# Helical minibinders at a loop valine of an ASCH domain

A valine in a surface loop, preceded by a glycine and with several acidic residues nearby, marks the site considered here. The target is an ASCH domain-containing protein from Geodermatophilaceae, and the binder is a helical miniprotein of 78 residues. All structures and outcomes below are model predictions, and experiments might tell a different story.

Target sequence: MIVEIVTGADERPEARVVDVDDLGSLHLALGVVTDEEAAEALERSGLGRLQDAETAFLDVAALRAAAEPRATAGNWTTRWDEMIAGARAQGWLSDDGAKLQVHVESAAGA

Starting binder: SEEEKIEKRVYKAAEFYNELIEKKKKAKKMSKKKRKKFIYYLLILREMYLIYLKETKNPKIKKLIKIQLILVEKELAQ

The two are predicted to dock like this:
Amino acid sequence: MIVEIVTGADERPEARVVDVDDLGSLHLALGVVTDEEAAEALERSGLGRLQDAETAFLDVAALRAAAEPRATAGNWTTRWDEMIAGARAQGWLSDDGAKLQVHVESAAGA
Amino acid sequence: SEEEKIEKRVYKAAEFYNELIEKKKKAKKMSKKKRKKFIYYLLILREMYLIYLKETKNPKIKKLIKIQLILVEKELAQ
Repeated sequence: MIVEIVTGADERPEARVVDVDDLGSLHLALGVVTDEEAAEALERSGLGRLQDAETAFLDVAALRAAAEPRATAGNWTTRWDEMIAGARAQGWLSDDGAKLQVHVESAAGA
Repeated sequence: SEEEKIEKRVYKAAEFYNELIEKKKKAKKMSKKKRKKFIYYLLILREMYLIYLKETKNPKIKKLIKIQLILVEKELAQ
């Protein structure tokens, strides 16, 4: 699962959730966008906030709401719960479970 | 300024192209899914370059876009 910031040349950048059935490597992927454009697009989507060039915080409930209707894997809910539990164990999940810290990467590397 | 935004996007696009090519070279063979994503981003780069070629007032940026379009078109033709 990847939150990707994408744009066309004359379009406003937008955040999209892609690869929803792969729960092993959640991150923010930057397309052909500036950091300022990515931050604005991420906040506008309600999916999270860009902290800096390497770190973002995702809204867990918003991410699930965007991804779950498109999930096709039969064990998706179990794998989601495992992802959240793993993030909590590693210290990437906020105490209230609402925010998830992720890495920021180039979409070219995906 | 609008010209400054164009310049930042063109430099970001050139950097992104280099990252795409580096990943292609390291992956001796791409899966169909990875190849589709590679082509998708090449098409995005081409679209951005064609629009900015018409909009930029900076001759240096125009020259860079023309070079980048040649590179992108060669990759798309493969």

The valine is target V32, and binder residues F16, Y41, L45 and M48 gather around it. The binder's first helix also runs along target residues S106 to G109, while its second reaches target A9 and D10. Binder R9, K33 and K37 form salt bridges with target E37, D19 and E4, respectively.

Each step makes two replacements in the running best, initially the starting binder, and is judged against it.

## Step 1: R9Q and M48I

Together, R9Q and M48I are predicted to be very harmful. Binder R9 ordinarily pairs with target E37, and binder M48 rests against target A9 and V32. Glutamine gives up the positive charge, while isoleucine is shorter than methionine and branches near the backbone. Either could matter, but the model cannot place the variant reliably, so its contacts are unknown. Neither replacement is kept.

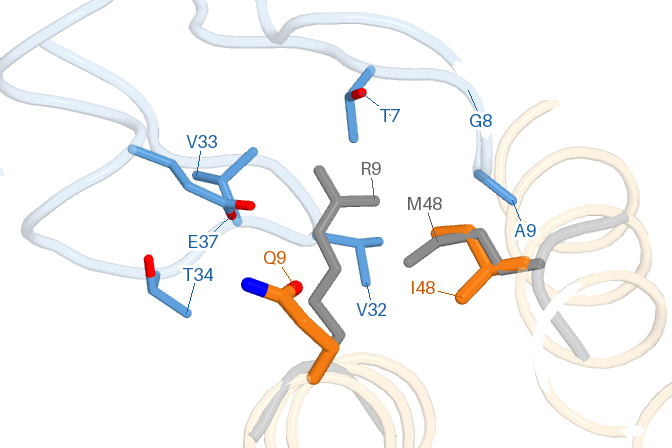
R9Q and M48I laid onto the earlier pose near target A9, V32 and E37, with old side chains gray, new ones orange and target residues blue. These views use one predicted model apiece and draw its polar contacts as dashes; the text follows the consensus of the predictions, so the two can differ.

## Step 2: Y41E and I44L

The variant with Y41E and I44L ranks far worse and is dropped. Binder Y41 lays its ring against target G31, V32 and A107 and hydrogen-bonds to target E4, whereas binder I44 only grazes target T7 and V32. No dependable complex emerges. Losing the ring and putting an acid beside E4 is a plausible cause, although the two replacements are not separated here.

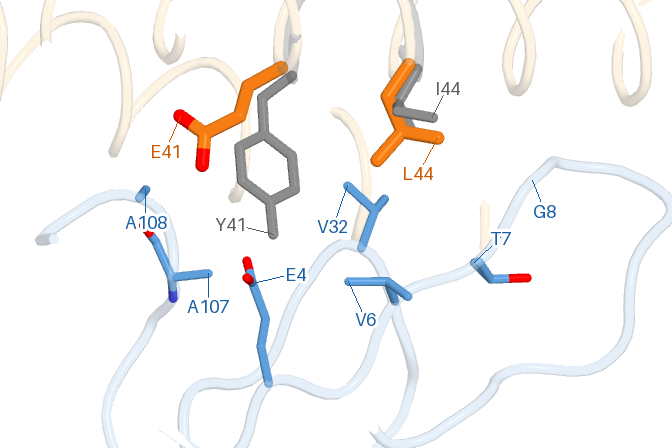
Y41E and I44L laid onto the earlier pose, with target E4, T7, V32 and A107.

## Step 3: R9H and K33R

R9H with K33R is predicted to weaken binding, so the starting binder stands. Binder R33 keeps the salt bridge that lysine makes with target D19. Binder H9 still touches target E37, but a hydrogen bond takes the place of the salt bridge. Since histidine is mostly uncharged at neutral pH, the result suggests that a full positive charge is useful at position 9.

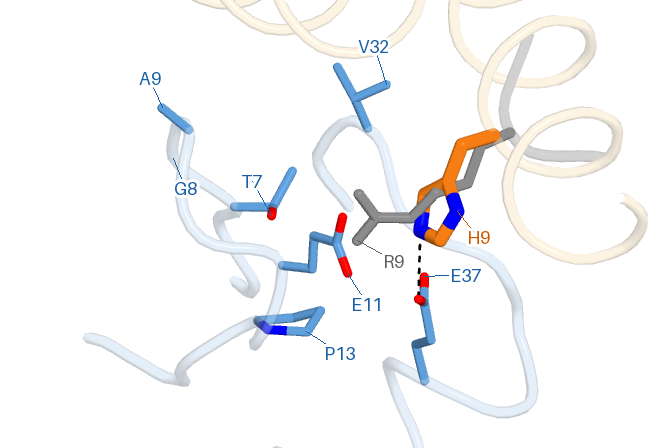
R9H beside target E11, V32 and E37.

## Step 4: K12F and K37F

A large predicted loss follows K12F and K37F, and both are discarded. In the running best, binder K12 leans on target V33 and binder K37 pairs with target E4. The variant's position on the target is uncertain. Lysine combines a flexible hydrocarbon stem with a charged tip, and two rigid, neutral rings may be poor substitutes on so acidic a surface.

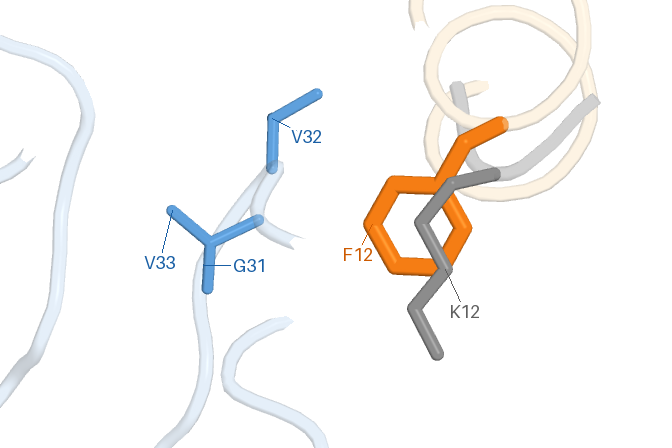
K12F next to target G31, V32 and V33.

## Step 5: F16E and K23H

With F16E and K23H, the design is much less likely to bind, by the model. Binder F16 spans two stretches of the target, touching G31 and V32 in one and A107 and A108 in the other, while binder K23 meets target G109. The new contacts cannot be assigned, but burying a carboxylate among these small, nonpolar residues would probably be costly. The running best is unchanged.

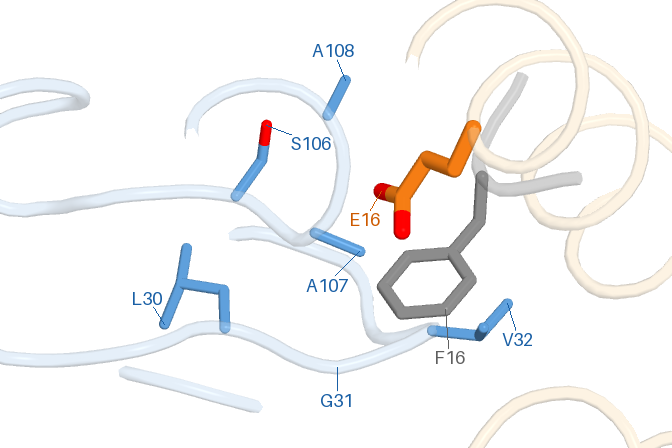
F16E among target G31, V32, A107 and A108.

## Step 6: F16I and K23Q

F16I and K23Q are predicted to weaken binding greatly and are not retained. The model finds no trustworthy arrangement to replace the one in which binder F16 covers target V32 and A107 and binder K23 touches target G109. Isoleucine is hydrophobic, so hydrophobicity alone may not suffice at position 16, though the loss of K23 could also contribute.

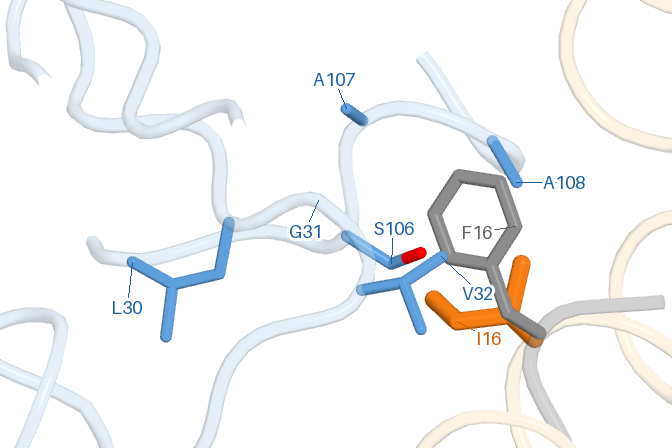
F16I with target G31, V32, A107 and A108.

## Step 7: A13S and K33R

The combination of A13S and K33R ranks worse and is set aside. Binder residue 13 only brushes target V32, whether alanine or serine. Binder R33 now makes only slight contact with target D19, although it keeps the salt bridge in step 3. Both variants containing R33 rank worse, but it is never tested alone, and a hydroxyl near the nonpolar V32 may have its own cost.

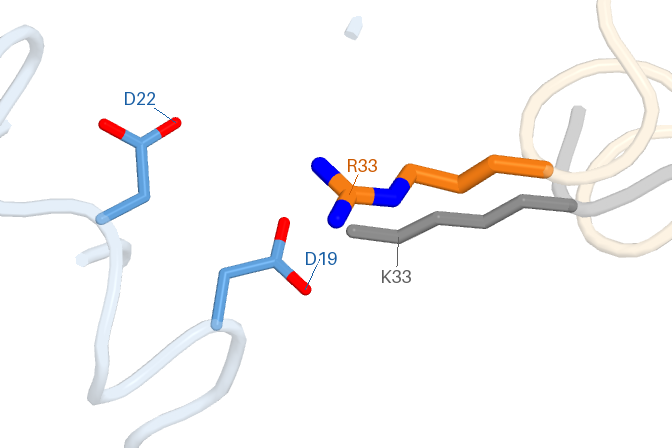
K33R near target D19 and D22.

## Step 8: F16M and K37Y

The model predicts F16M with K37Y to be very harmful, and neither goes forward. The pair removes the binder's ring from the patch around target V32 and its positive charge from beside target E4, and no well-defined complex results. Three different substitutes for F16 now accompany large losses. This points to a need for its broad, flat shape, although each comes with a second replacement.

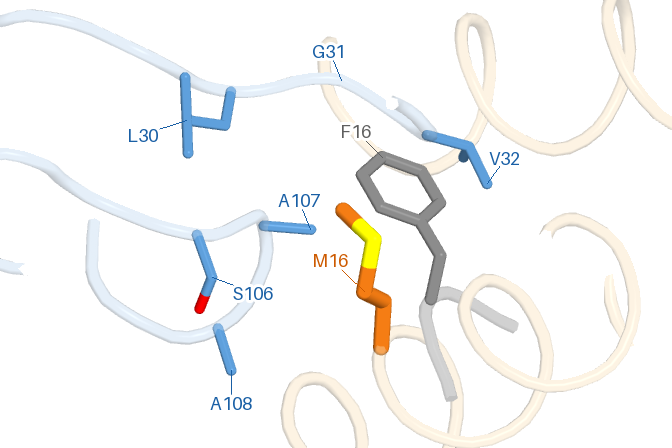
F16M facing target G31, V32, A107 and A108.

## Step 9: E19M and E47Y

E19M and E47Y bring a predicted loss, leaving the running best as it is. Binder E19 hydrogen-bonds to target S106, which methionine merely lies against. Binder E47 sits near the like charge of target D10, whereas tyrosine contacts D10 and hydrogen-bonds to it. That exchange looks favorable, so perhaps the lost bond to S106 outweighs it, but the contacts do not settle the matter.

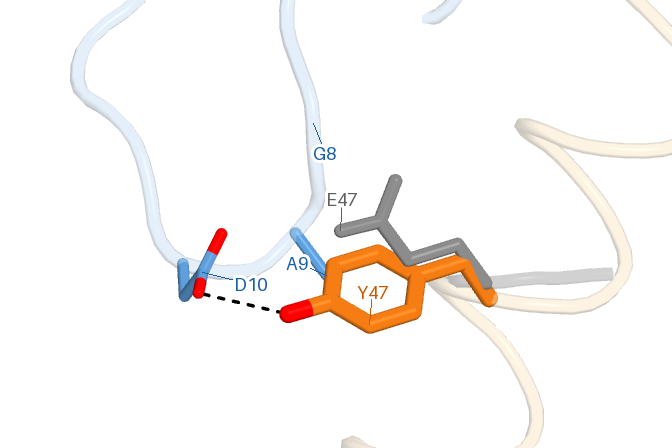
E47Y alongside target G8, A9 and D10.

## Step 10: E19K and I44E

Binding is predicted to weaken with E19K and I44E, and the pair is dropped. Binder K19 loses the hydrogen bond to target S106 and only skims S106 and A108. Binder residue 44 stays in marginal contact, shifting from target T7 and V32 to T7 and G8. The missing bond and an acid without a partner are both possible costs.

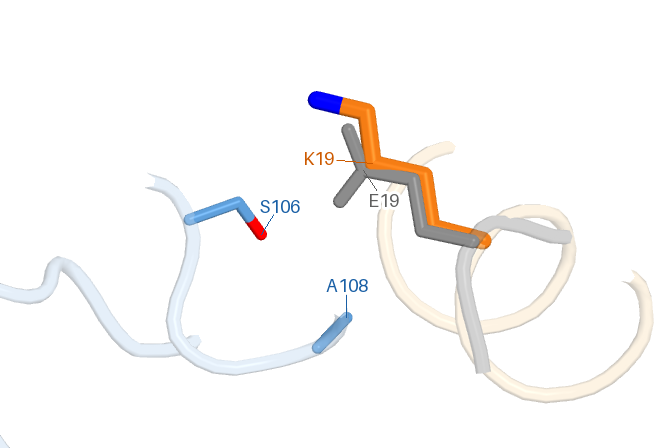
E19K beside target S106 and A108.

## Step 11: R9Y and K23F

R9Y with K23F ranks far worse, so the starting binder remains the running best. Aromatic rings displace the binder arginine that pairs with target E37 and the lysine that touches target G109, and the model can no longer position the binder with confidence. As in step 4, trading two flexible cations for rings appears ill suited to this acidic target.

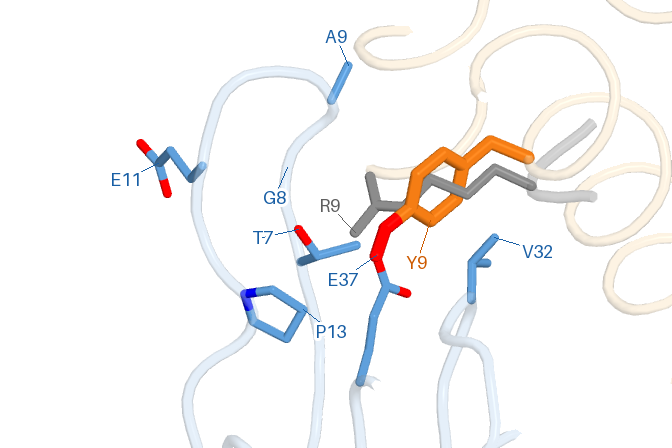
R9Y near target E11, V32 and E37.

## Step 12: K25I and M48K

K25I and M48K are predicted to strengthen binding, and the variant becomes the running best. Binder position 25 has no lasting contact with the target before or after. Binder K48 preserves methionine's contact with target V32 and touches target T7 instead of A9. Elsewhere, binder K8 gains a salt bridge with target E36, binder K12 reaches target T34, and binder I44 settles against V32.

Lysine's stem can plausibly stand in for methionine while carrying a positive charge toward an acidic loop. That makes M48K the likelier contributor, though an indirect effect of K25I cannot be excluded.

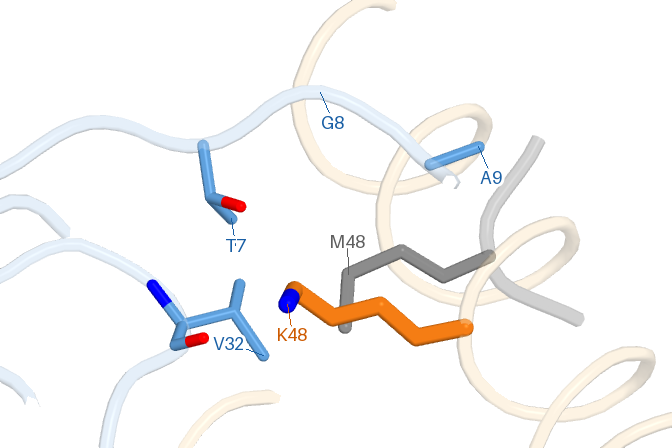
M48K with target T7, G8, A9 and V32.

## Step 13: E47A and L53K

E47A and L53K are predicted to be harmless, ranking about level with the new running best, and are not adopted. Binder residue 47 touches target A9 as either glutamate or alanine, and binder residue 53 has no steady partner on the target in either form. The carboxylate at position 47 therefore seems dispensable.

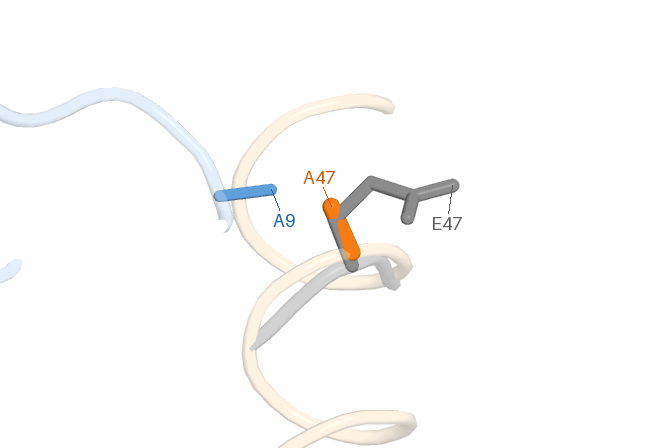
E47A next to target A9.

## Step 14: I44L and I51N

A predicted gain comes with I44L and I51N, and both join the running best. Binder residue 44 moves its contact from target V32 to G8. Binder I51 lies against target A9 and D10, whereas N51 only grazes A9. Other contacts shift too: binder R9 adds a salt bridge with target E11 and binder K12 one with target D35, while binder Y41 loses its hydrogen bond to target E4 and its contact with A107.

The benefit may come from this resettling toward new charge pairs, and it cannot be assigned to either replacement alone. Because L44 is tolerated here, Y41E looks the more probable cause of the loss in step 2.

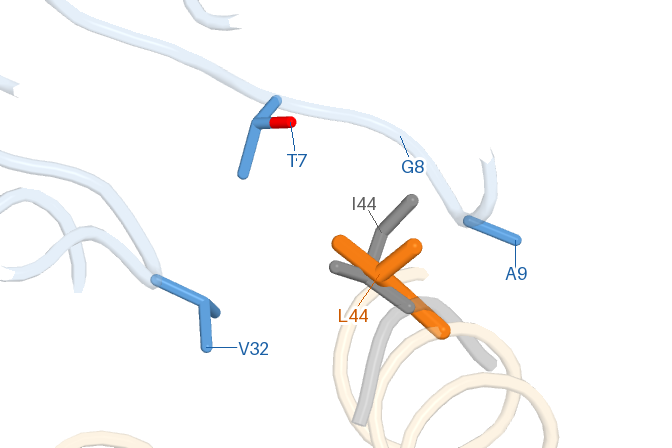
I44L among target T7, G8, A9 and V32.

## Step 15: A13W and E47V

By the model, A13W and E47V make binding far less likely, and the design from step 14 stands. Binder A13 sits at the edge of contact with target V32, and binder E47 lies on target A9. The variant has no reliable placement. Tryptophan may be too large for the space beside V32, and valine, which favors helices less than glutamate does, may add to the cost.

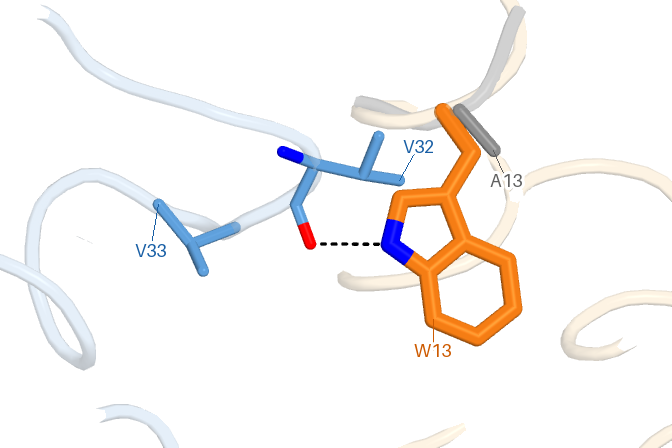
A13W beside target V32 and V33.

## Step 16: A14V and K32E

The ranking hardly moves with A14V and K32E, which are not carried forward. Neither binder position holds a steady contact with the target, before or after. Added bulk and even a charge reversal appear tolerable at these sites outside the interface.

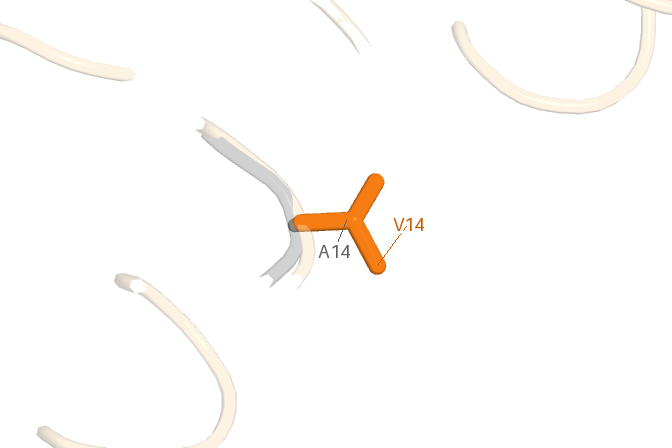
A14V on the binder, with no target residue close enough to be drawn.

## Step 17: E19D and K60E

E19D with K60E is predicted to be neutral, and the running best stays. Binder D19, though shorter than glutamate, keeps the hydrogen bond to target S106 and sits closely against it. Binder position 60, on the third helix, does not engage the target. The contact between binder K37 and target A110 disappears without evident cost.

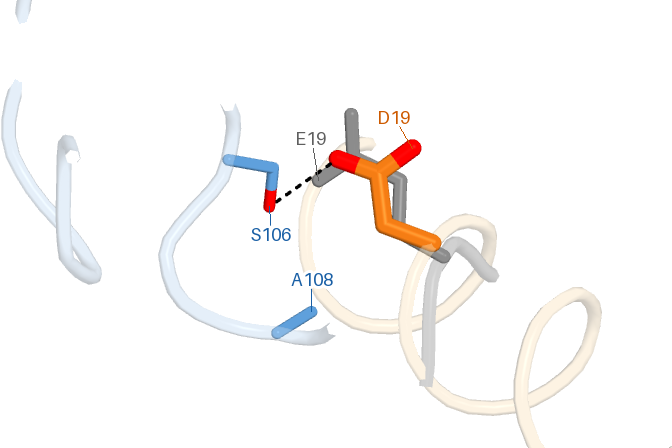
E19D near target S106 and A108.

## Step 18: E22K and K34Q

E22K and K34Q leave predicted binding about the same and are not kept. Binder position 22 has no persistent target contact in either form, and binder Q34 gives up lysine's faint touch on target A110. The hydrogen bond from binder E19 to target S106 also vanishes, which cautions against blaming that bond alone for the losses in steps 9 and 10.

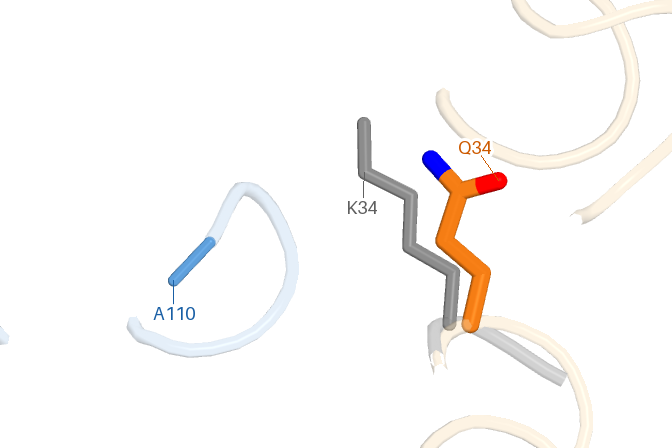
K34Q with target A110.

## The resulting design: K25I, I44L, M48K and I51N

The best design overall is the one from step 14. It carries four replacements and ranks far better than the starting binder, with a confidently predicted interface.

Final binder: SEEEKIEKRVYKAAEFYNELIEKKIKAKKMSKKKRKKFIYYLLLLREKYLNYLKETKNPKIKKLIKIQLILVEKELAQ

In this complex, binder K48 touches target V32, hydrogen-bonds to the backbone of target G8 and forms a salt bridge with target E11. E11 also receives a salt bridge from binder R9 and a hydrogen bond from binder Y52. The starting salt bridges to target E4 and D19 are absent.

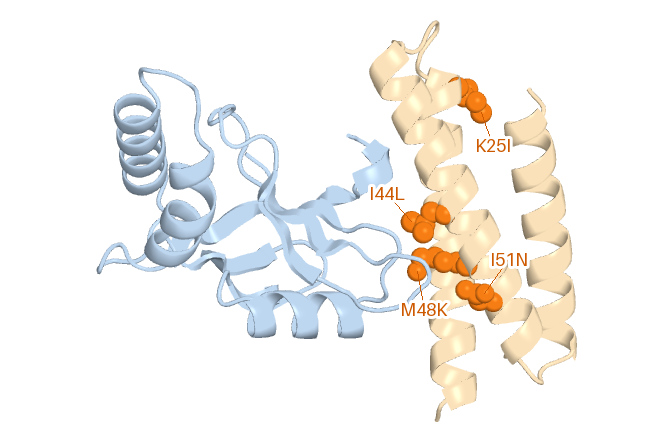
The whole final complex, with the target pale blue, the binder pale orange and the side chains that differ from the start as orange spheres.

## What this target wants from a binder

The predictions favor a nonpolar cover over target V32, bordered by positive charges. Binder F16, Y41, L45 and the stem of K48 supply the cover, with aromatic rings apparently preferred at positions 16 and 41. Binder L20, K23 and L44 extend it over the small target residues A108, G109 and G8. Long, flexible cations suit binder positions 9, 12 and 48, where they reach target E11, D35 and E37.

The edges appear more forgiving. Either acid at binder position 19 can hydrogen-bond to target S106, position 47 accepts alanine, and position 51 accepts asparagine.

Since every replacement is tested in a pair, these preferences remain inferences. Within that limit, the predictions favor keeping acids out of binder positions 16, 41 and 44, leaving a small alanine at position 13, and avoiding aromatic rings in place of the basic residues at positions 9, 12, 23 and 37.